The target was UPF0102 protein BZY87_04015, from Chloroflexota.

Target sequence: MPTPRTKLGDWGEEQAVGFLKEKGYEIVATNYRCKYGEVDIVAMDGEELVFAEVRTRRPGNFGTPEESVSKHKLRRLMATCQDYLQNSGQENKQWWVDLISVRLEKGRSKIPKVERIDHLKHVLQQ

Starting minibinder sequence: MSPKEKNKEAQKQVKKAMKKTKDPKKRERLKRALERLKELKEDEDYKDDLQDVLIMIYYIALDIPDIADFFESFFNQ

Predicted structure:
Amino acid sequence: MPTPRTKLGDWGEEQAVGFLKEKGYEIVATNYRCKYGEVDIVAMDGEELVFAEVRTRRPGNFGTPEESVSKHKLRRLMATCQDYLQNSGQENKQWWVDLISVRLEKGRSKIPKVERIDHLKHVLQQ
Amino acid sequence: MSPKEKNKEAQKQVKKAMKKTKDPKKRERLKRALERLKELKEDEDYKDDLQDVLIMIYYIALDIPDIADFFESFFNQ
Repeated sequence: MPTPRTKLGDWGEEQAVGFLKEKGYEIVATNYRCKYGEVDIVAMDGEELVFAEVRTRRPGNFGTPEESVSKHKLRRLMATCQDYLQNSGQENKQWWVDLISVRLEKGRSKIPKVERIDHLKHVLQQ
Repeated sequence: MSPKEKNKEAQKQVKKAMKKTKDPKKRERLKRALERLKELKEDEDYKDDLQDVLIMIYYIALDIPDIADFFESFFNQ
């Protein structure tokens, strides 16, 4: 079963998509899902395929369940990336997994606002 | 464990991972992560910046079980 998504998480992914577009990436898919799991963003950096995982963080809310990591979650991510590669005929392409950290401004506004986005490139490959 | 102590221990674990991996590209990514840990500024963002690097290392070292287990314990406290 797919993991339920939060509205803040959806918004954070939209911010990450905009960020990648500004850096010249081509967005190929968002929220790619298969029987193994899901990946937030599929993009192209020139000829290289990039699977981006987005983590959206409020100030002071570290270690929440939404921010936990585990070997099981990462295995499902890798299996999902492999599924995408197979179904798109791109098994032989150079590809990466990147992390995108979207940090929100402090404050109590109803509308979230980005303080900064950190792009941690090439955390995984195959 | 304080953020500074976590950083120090994380650096030790990254060095272990660099010795264990046989993949030179993974070793280079671990080297860059080690440099990031050393370069972190102890300002108001230090704890958050450290957390991002720790997550990055966990992803890099996923297939090195002892190392991955160590970093997973940092996140699930």

All structures and binding effects described here were computed, not measured.

The first candidate carried Leu62Glu, in a binder loop, and once it was in the sequence, predicted affinity was higher. The starting design could not be placed reliably on the target, whereas this one settled with Glu62 against target Leu74. Glutamate can rest its methylene groups on a leucine while keeping its charge in water, though without an earlier pose to compare, the cause of the gain remained uncertain. This candidate became the parent, the design on which further replacements were made.

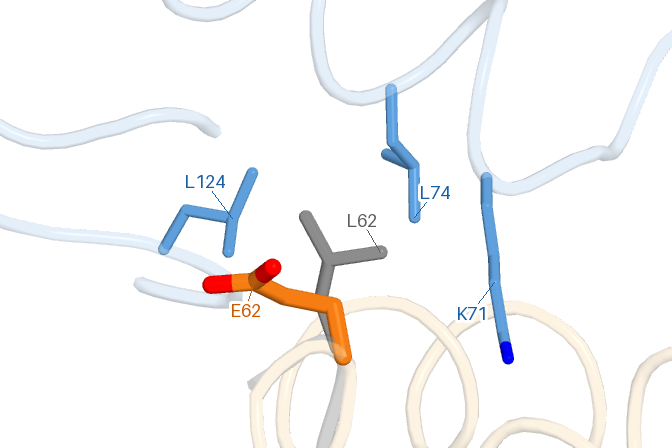
Leu62Glu near target Lys71, Leu74 and Leu124, with the old side chain in gray, the new one in orange and target residues in blue. These views use one predicted model apiece and draw its polar contacts as dashes; the text goes by what most predictions agree on, which may be fewer bonds.

Introducing Asp52Gln in helix 3 gave a steep decline in predicted binding. Asp52 had formed salt bridges with target Arg57 and Arg103 and a hydrogen bond to target Ser101; with glutamine, the binder no longer had a dependable placement. A negative charge between those arginines apparently mattered much more than any repulsion from the target's nearby Asp118. The parent kept Asp52.

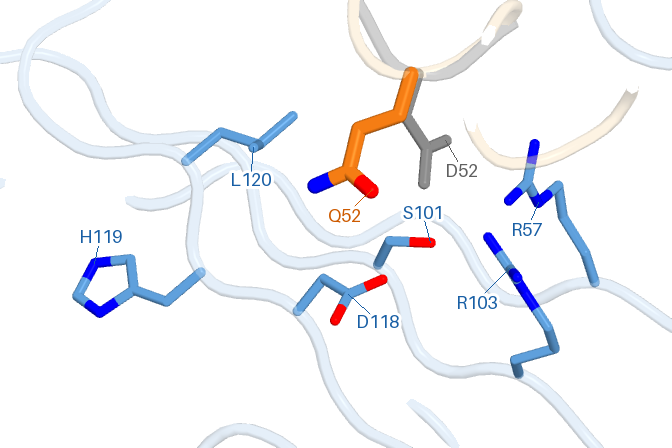
Asp52Gln laid onto the parent's pose, among target Arg57, Ser101, Arg103 and Asp118.

Next came Tyr58Phe, also in helix 3; computed affinity increased relative to the parent. The tyrosine had rested against target Val69 and Ser70 and hydrogen-bonded to the backbone of target Lys71. Phenylalanine gave up that bond but lay against the target's Val69, Ser70, Lys71 and Leu74, suggesting that a fully nonpolar ring suited this patch better. Phe58 was carried forward.

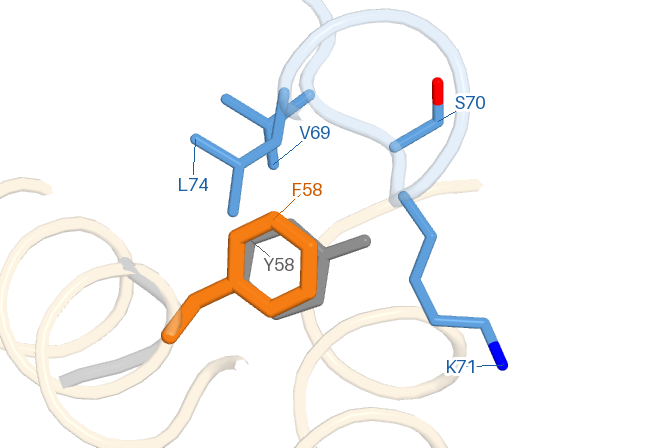
Tyr58Phe beside target Val69, Ser70, Lys71 and Leu74.

The Gln51Glu variant was predicted to be a stronger binder than the parent. From helix 3, Gln51 had only grazed target Arg57 and Phe62. Glutamate made salt bridges with the target's Arg55 and Arg57, packed against its Phe62 and hydrogen-bonded to its Gly63 backbone. The two side chains have nearly the same shape, so the benefit probably came from offering a negative charge to the arginines. Glu51 joined the parent.

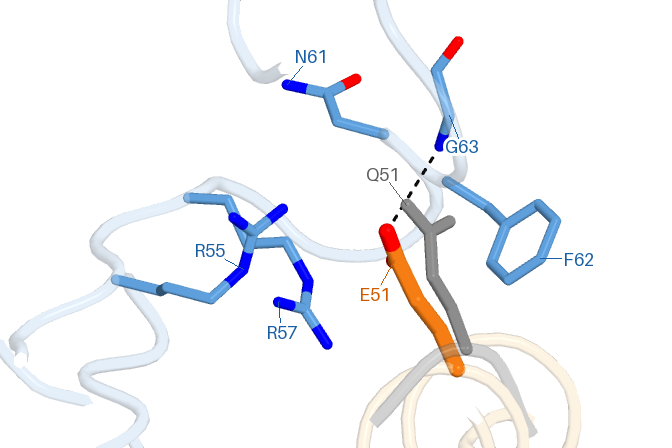
Gln51Glu with target Arg55, Arg57, Phe62 and Gly63.

Once Met56Glu was in helix 3, modelled affinity was far lower. Methionine had nestled against target Leu120 and Val123, which glutamate hardly reached, and a carboxylate is costly to strip of water on such a hydrophobic surface. The binder also lost the salt bridges from Asp45 to target Arg116 and from Asp48 to target Arg57, along with Ile55's packing against target Leu99. A new hydrogen bond from binder Arg29 to target Gln125 did not compensate, and Met56 stayed.

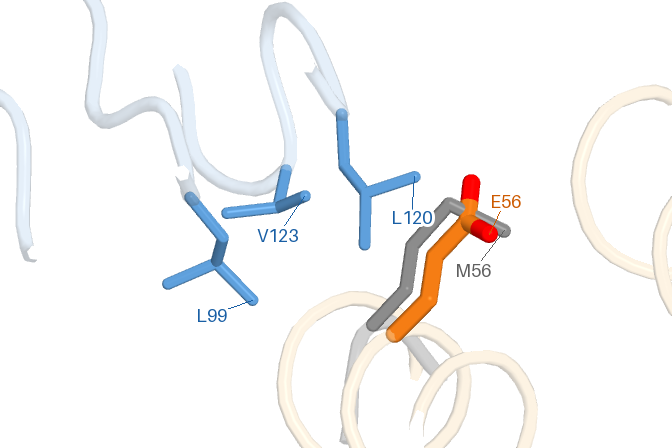
Met56Glu facing target Leu99, Leu120 and Val123.

Putting Lys25Gly into helix 2 brought an improvement in predicted binding. Lysine had merely brushed target Gln125, and glycine made no lasting contact, but binder Arg29 gained a hydrogen bond to that glutamine. Removing the lysine may have given the arginine room. The same bond had appeared with Met56Glu, however, so it was no guarantee of a gain. Gly25 was retained.

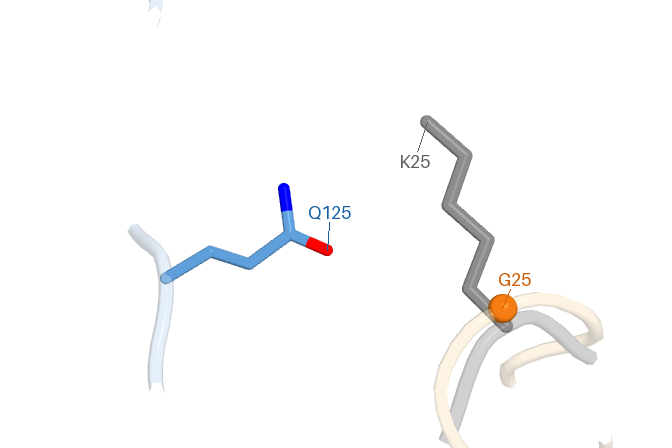
Lys25Gly near target Gln125.

Asp63Leu was then tried in a binder loop; computed affinity fell sharply relative to the parent. Neither side chain held a contact with the target. Elsewhere, binder Glu72 stopped packing against target Lys71, while binder Arg29 began packing against target Gln125. Those shifts did not readily explain so large a drop, though aspartate may have helped shape the loop. The replacement was discarded.

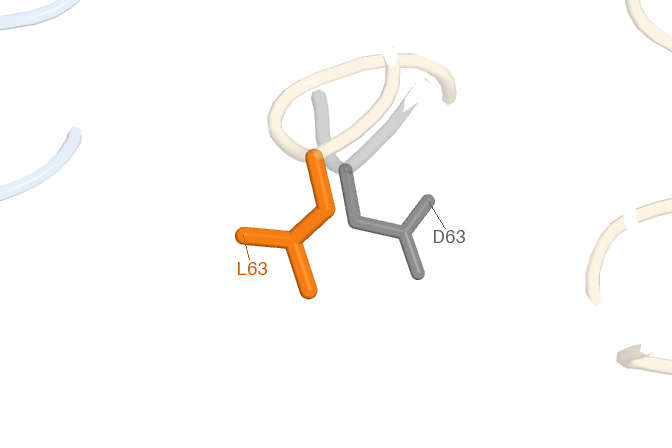
Asp63Leu, with no target residue close enough to be drawn.

The Asp69Ser variant, altered in helix 4, was a weaker binder than the parent in the prediction. Aspartate had formed a salt bridge with target Lys71, and serine reached the same residue with a hydrogen bond. A neutral hydroxyl was probably a poor substitute for the charge pair. Binder Glu44 also came close to the similarly charged target Glu115. Asp69 remained.

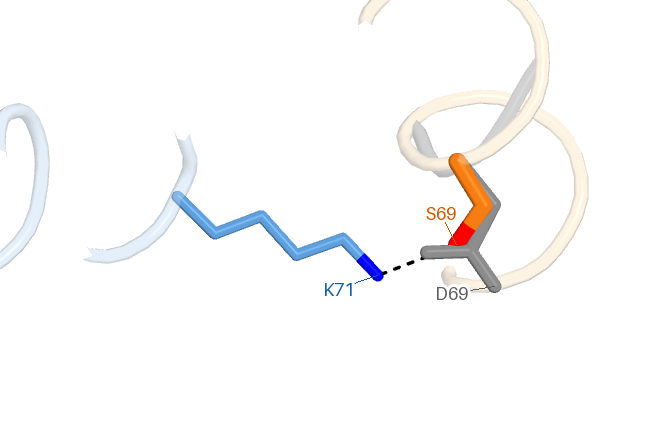
Asp69Ser next to target Lys71.

With Glu51Gln, Tyr59Val and Ala68Tyr in the sequence together, predicted affinity was much lower. No reliable bound arrangement emerged, leaving only the old contacts to interpret. In helix 3, Glu51 had paired with target Arg55 and Arg57, and Tyr59 had covered target Leu74, Leu77, Leu99, Val123 and Leu124. In helix 4, Ala68 had just skimmed target Lys71. Lost charge, reduced hydrophobic coverage and added bulk could each have contributed, although earlier parents had docked with Gln51, making that reversal unlikely to be the whole story. None of the three was kept.

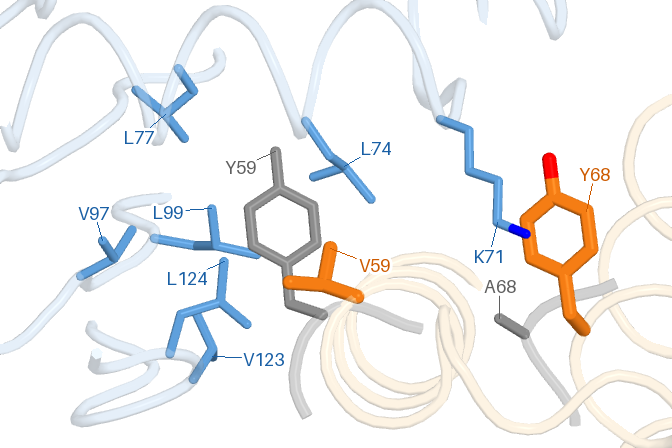
Tyr59Val and Ala68Tyr with target Lys71, Leu74, Leu77, Leu99, Val123 and Leu124.

Introducing Phe75Leu in helix 4 yielded better modelled binding. Both side chains leaned on target Val69, so the contacts did not account for the difference. Leucine may simply have fitted against the small valine more comfortably than a rigid ring did. Leu75 went into the parent.

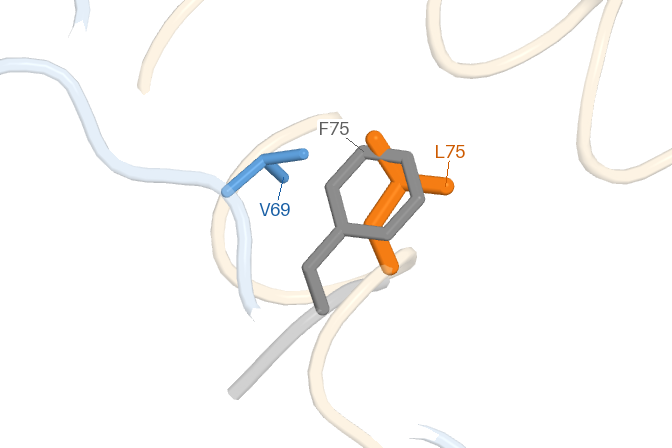
Phe75Leu beside target Val69.

The next candidate placed Asp45Tyr at the start of helix 3; predicted affinity roughly matched the parent's. Aspartate had made a salt bridge with target Arg116 while sitting near the negative charge of target Glu115. Tyrosine instead lay against the target's Pro59, Arg103 and Glu115 and hydrogen-bonded to its Leu104 backbone. Binder Asp52 gained a salt bridge with target Arg55 and moved clear of target Asp118, but binder Tyr59 and Glu62 lost their packing against target Leu99 and Met78, respectively. Gains and losses seemed to cancel, and the parent stood.

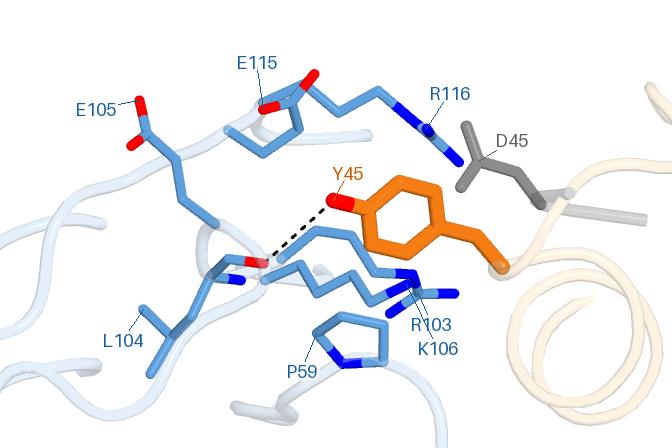
Asp45Tyr among target Pro59, Arg103, Leu104, Glu115 and Arg116.

The Asp43Asn variant was essentially no different from the parent in computed binding. This loop position had no persistent contact with the target as either acid or amide, which probably explained why its charge mattered little. The parent was left as it was.

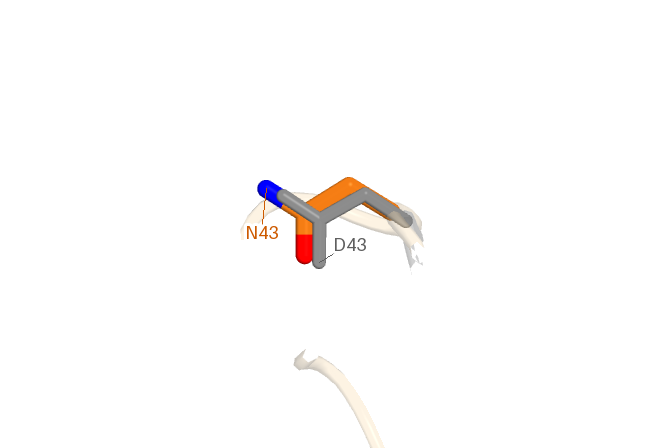
Asp43Asn, with no target residue within drawing distance.

Once Ile57Val was in the sequence, expected affinity was about the same. Although it belonged to helix 3, position 57 did not engage the target with either residue, so trimming a carbon removed nothing from the interface. This candidate did not displace the parent.

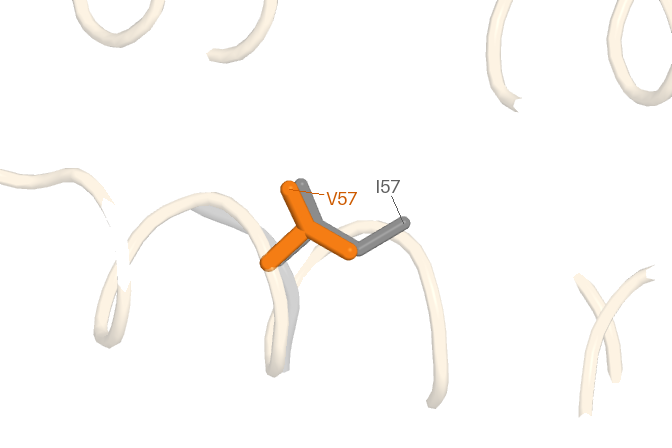
Ile57Val, with no target residue near enough to show.

Combining Asp43Asn, Asp45Tyr and Ile57Val produced an improvement in predicted binding. Tyr45 again traded the salt bridge with target Arg116 for packing against target Pro59, Arg103 and Glu115 and a hydrogen bond to the target's Leu104 backbone, while Asn43 and Val57 stayed out of the interface. Binder Asp52 switched from target Arg57 to Arg55 and drew away from target Asp118, and binder Tyr59 lost its packing against target Leu99.

These contacts closely resembled those of Asp45Tyr alone and left the gain unexplained. Each replacement had been neutral by itself, so small effects may have added up. All three were carried forward.

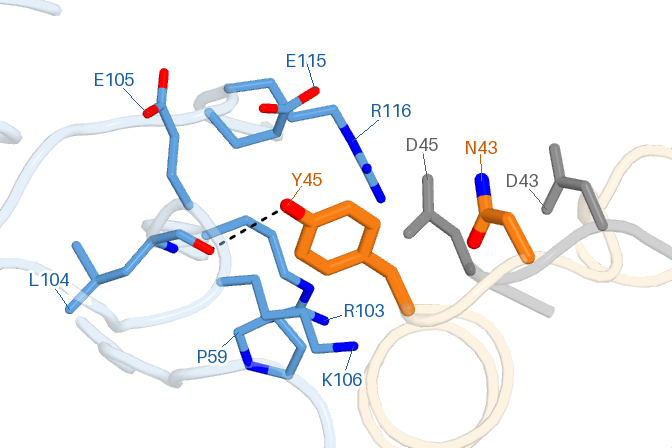
Asp45Tyr and Asp43Asn, shown with target Pro59, Arg103, Leu104, Glu115 and Arg116.

Arg29Ile followed, in helix 2; modelled affinity dropped far below the parent's. Arginine had stretched along target Trp96 and His122, hydrogen-bonding to that histidine's backbone and to target Gln125. Isoleucine preserved only the packing against His122, and binder Arg36 also lost its hydrogen bond to the backbone of target His119. The site appeared to need arginine's reach and hydrogen-bond donors, which a short, branched hydrocarbon lacks. Arg29 stayed.

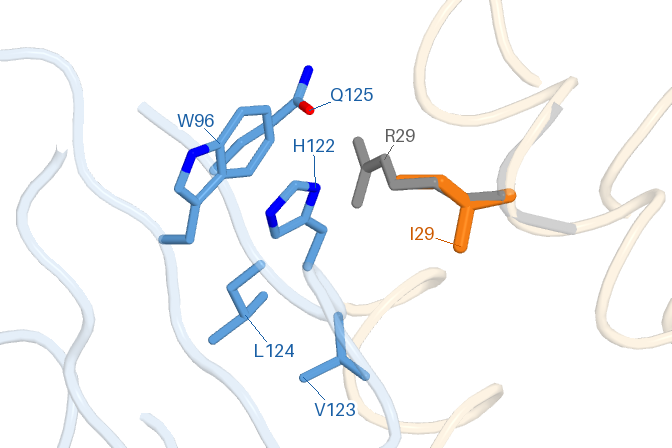
Arg29Ile near target Trp96, His122 and Gln125.

The Asp49Gln variant was computed to bind more weakly than the parent. From helix 3, Asp49 had formed salt bridges with target Arg103 and Arg116 despite the nearby target Asp118, whereas glutamine made only glancing contact with Arg116 and Asp118. Its neighbours adjusted too: binder Asp48 exchanged a backbone hydrogen bond to target Arg103 for a salt bridge, binder Tyr45 moved its hydrogen bond from target Leu104 to Glu115, and binder Asp52 came near target Asp118 again. As at position 52, attraction to the arginines seemed worth some repulsion, and Asp49 was kept.

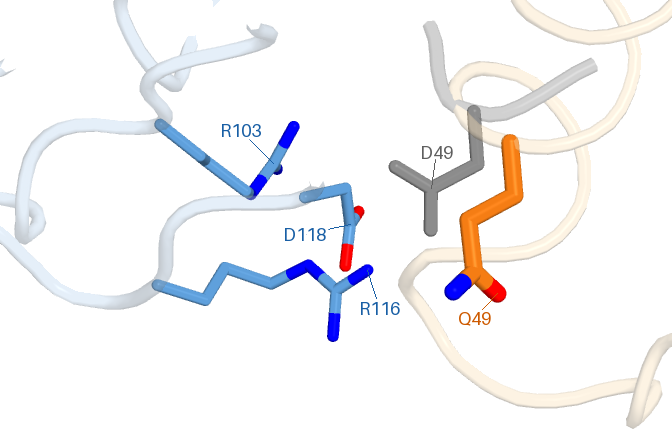
Asp49Gln facing target Arg103, Arg116 and Asp118.

With Lys47His, Phe58Gln and Glu62Tyr all in place, predicted affinity was far lower. His47 reached target Phe62, where lysine had made no stable contact, and Tyr62 extended its position's coverage from target Leu74 to target Arg75, Met78 and Leu124. Gln58 held on to target Val69 and hydrogen-bonded to its backbone, but gave up the ring's packing against target Ser70, Lys71 and Leu74. Binder Arg29 also left target Trp96 and His122 to lean on Gln125. Losing the Phe58 ring was a plausible cause, but none of these replacements was tested alone. All were dropped.

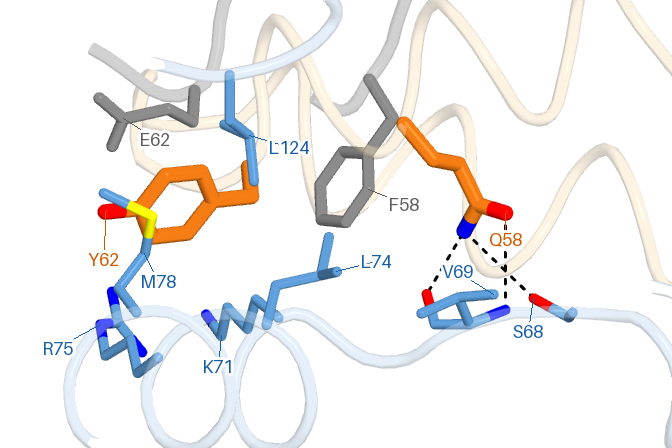
Phe58Gln and Glu62Tyr with target Val69, Lys71, Leu74, Arg75, Met78 and Leu124.

The best design overall carried Lys25Gly, Asp43Asn, Asp45Tyr, Gln51Glu, Ile57Val, Tyr58Phe, Leu62Glu and Phe75Leu. It had a confidently modelled interface and was predicted to bind far better than the starting design.

Final sequence: MSPKEKNKEAQKQVKKAMKKTKDPGKRERLKRALERLKELKENEYYKDDLEDVLIMVFYIAEDIPDIADFFESFLNQ

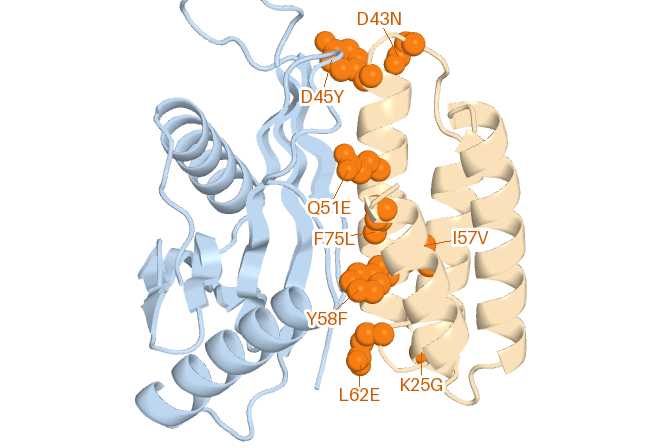
The whole final complex, with the target in pale blue, the binder in pale orange and side chains that differ from the start as orange spheres.

Against this target, the predictions favored a binder whose helix 3 was acidic along its first part and hydrophobic along the rest. Binder Asp48, Asp49, Glu51 and Asp52 met the target's Arg55, Arg57, Arg103 and Arg116, and the acid outperformed glutamine at 49, 51 and 52. Binder Ile55, Met56, Phe58, Tyr59 and Ile60 supplied nonpolar or aromatic surface for target Val69, Leu74, Leu77, Leu99, Leu120, Val123 and Leu124.

Around that helix, the predictions preferred binder Arg29 for target Trp96, His122 and Gln125, Glu62 beside target Leu74, Asp69 for target Lys71, and leucine over phenylalanine at 75 for target Val69. Binder Tyr45 helped only in the candidate that also had Asn43 and Val57. The changes to avoid were neutralizing the binder's acids at 49, 51, 52 or 69, putting a carboxylate at 56, and swapping Arg29 for a short hydrophobe. Removing the rings at 58 and 59 also looked risky, though that evidence came only from combined replacements. Even off the interface, leucine in place of binder Asp63 was strongly disfavored, so a lack of target contact did not make a position free to change.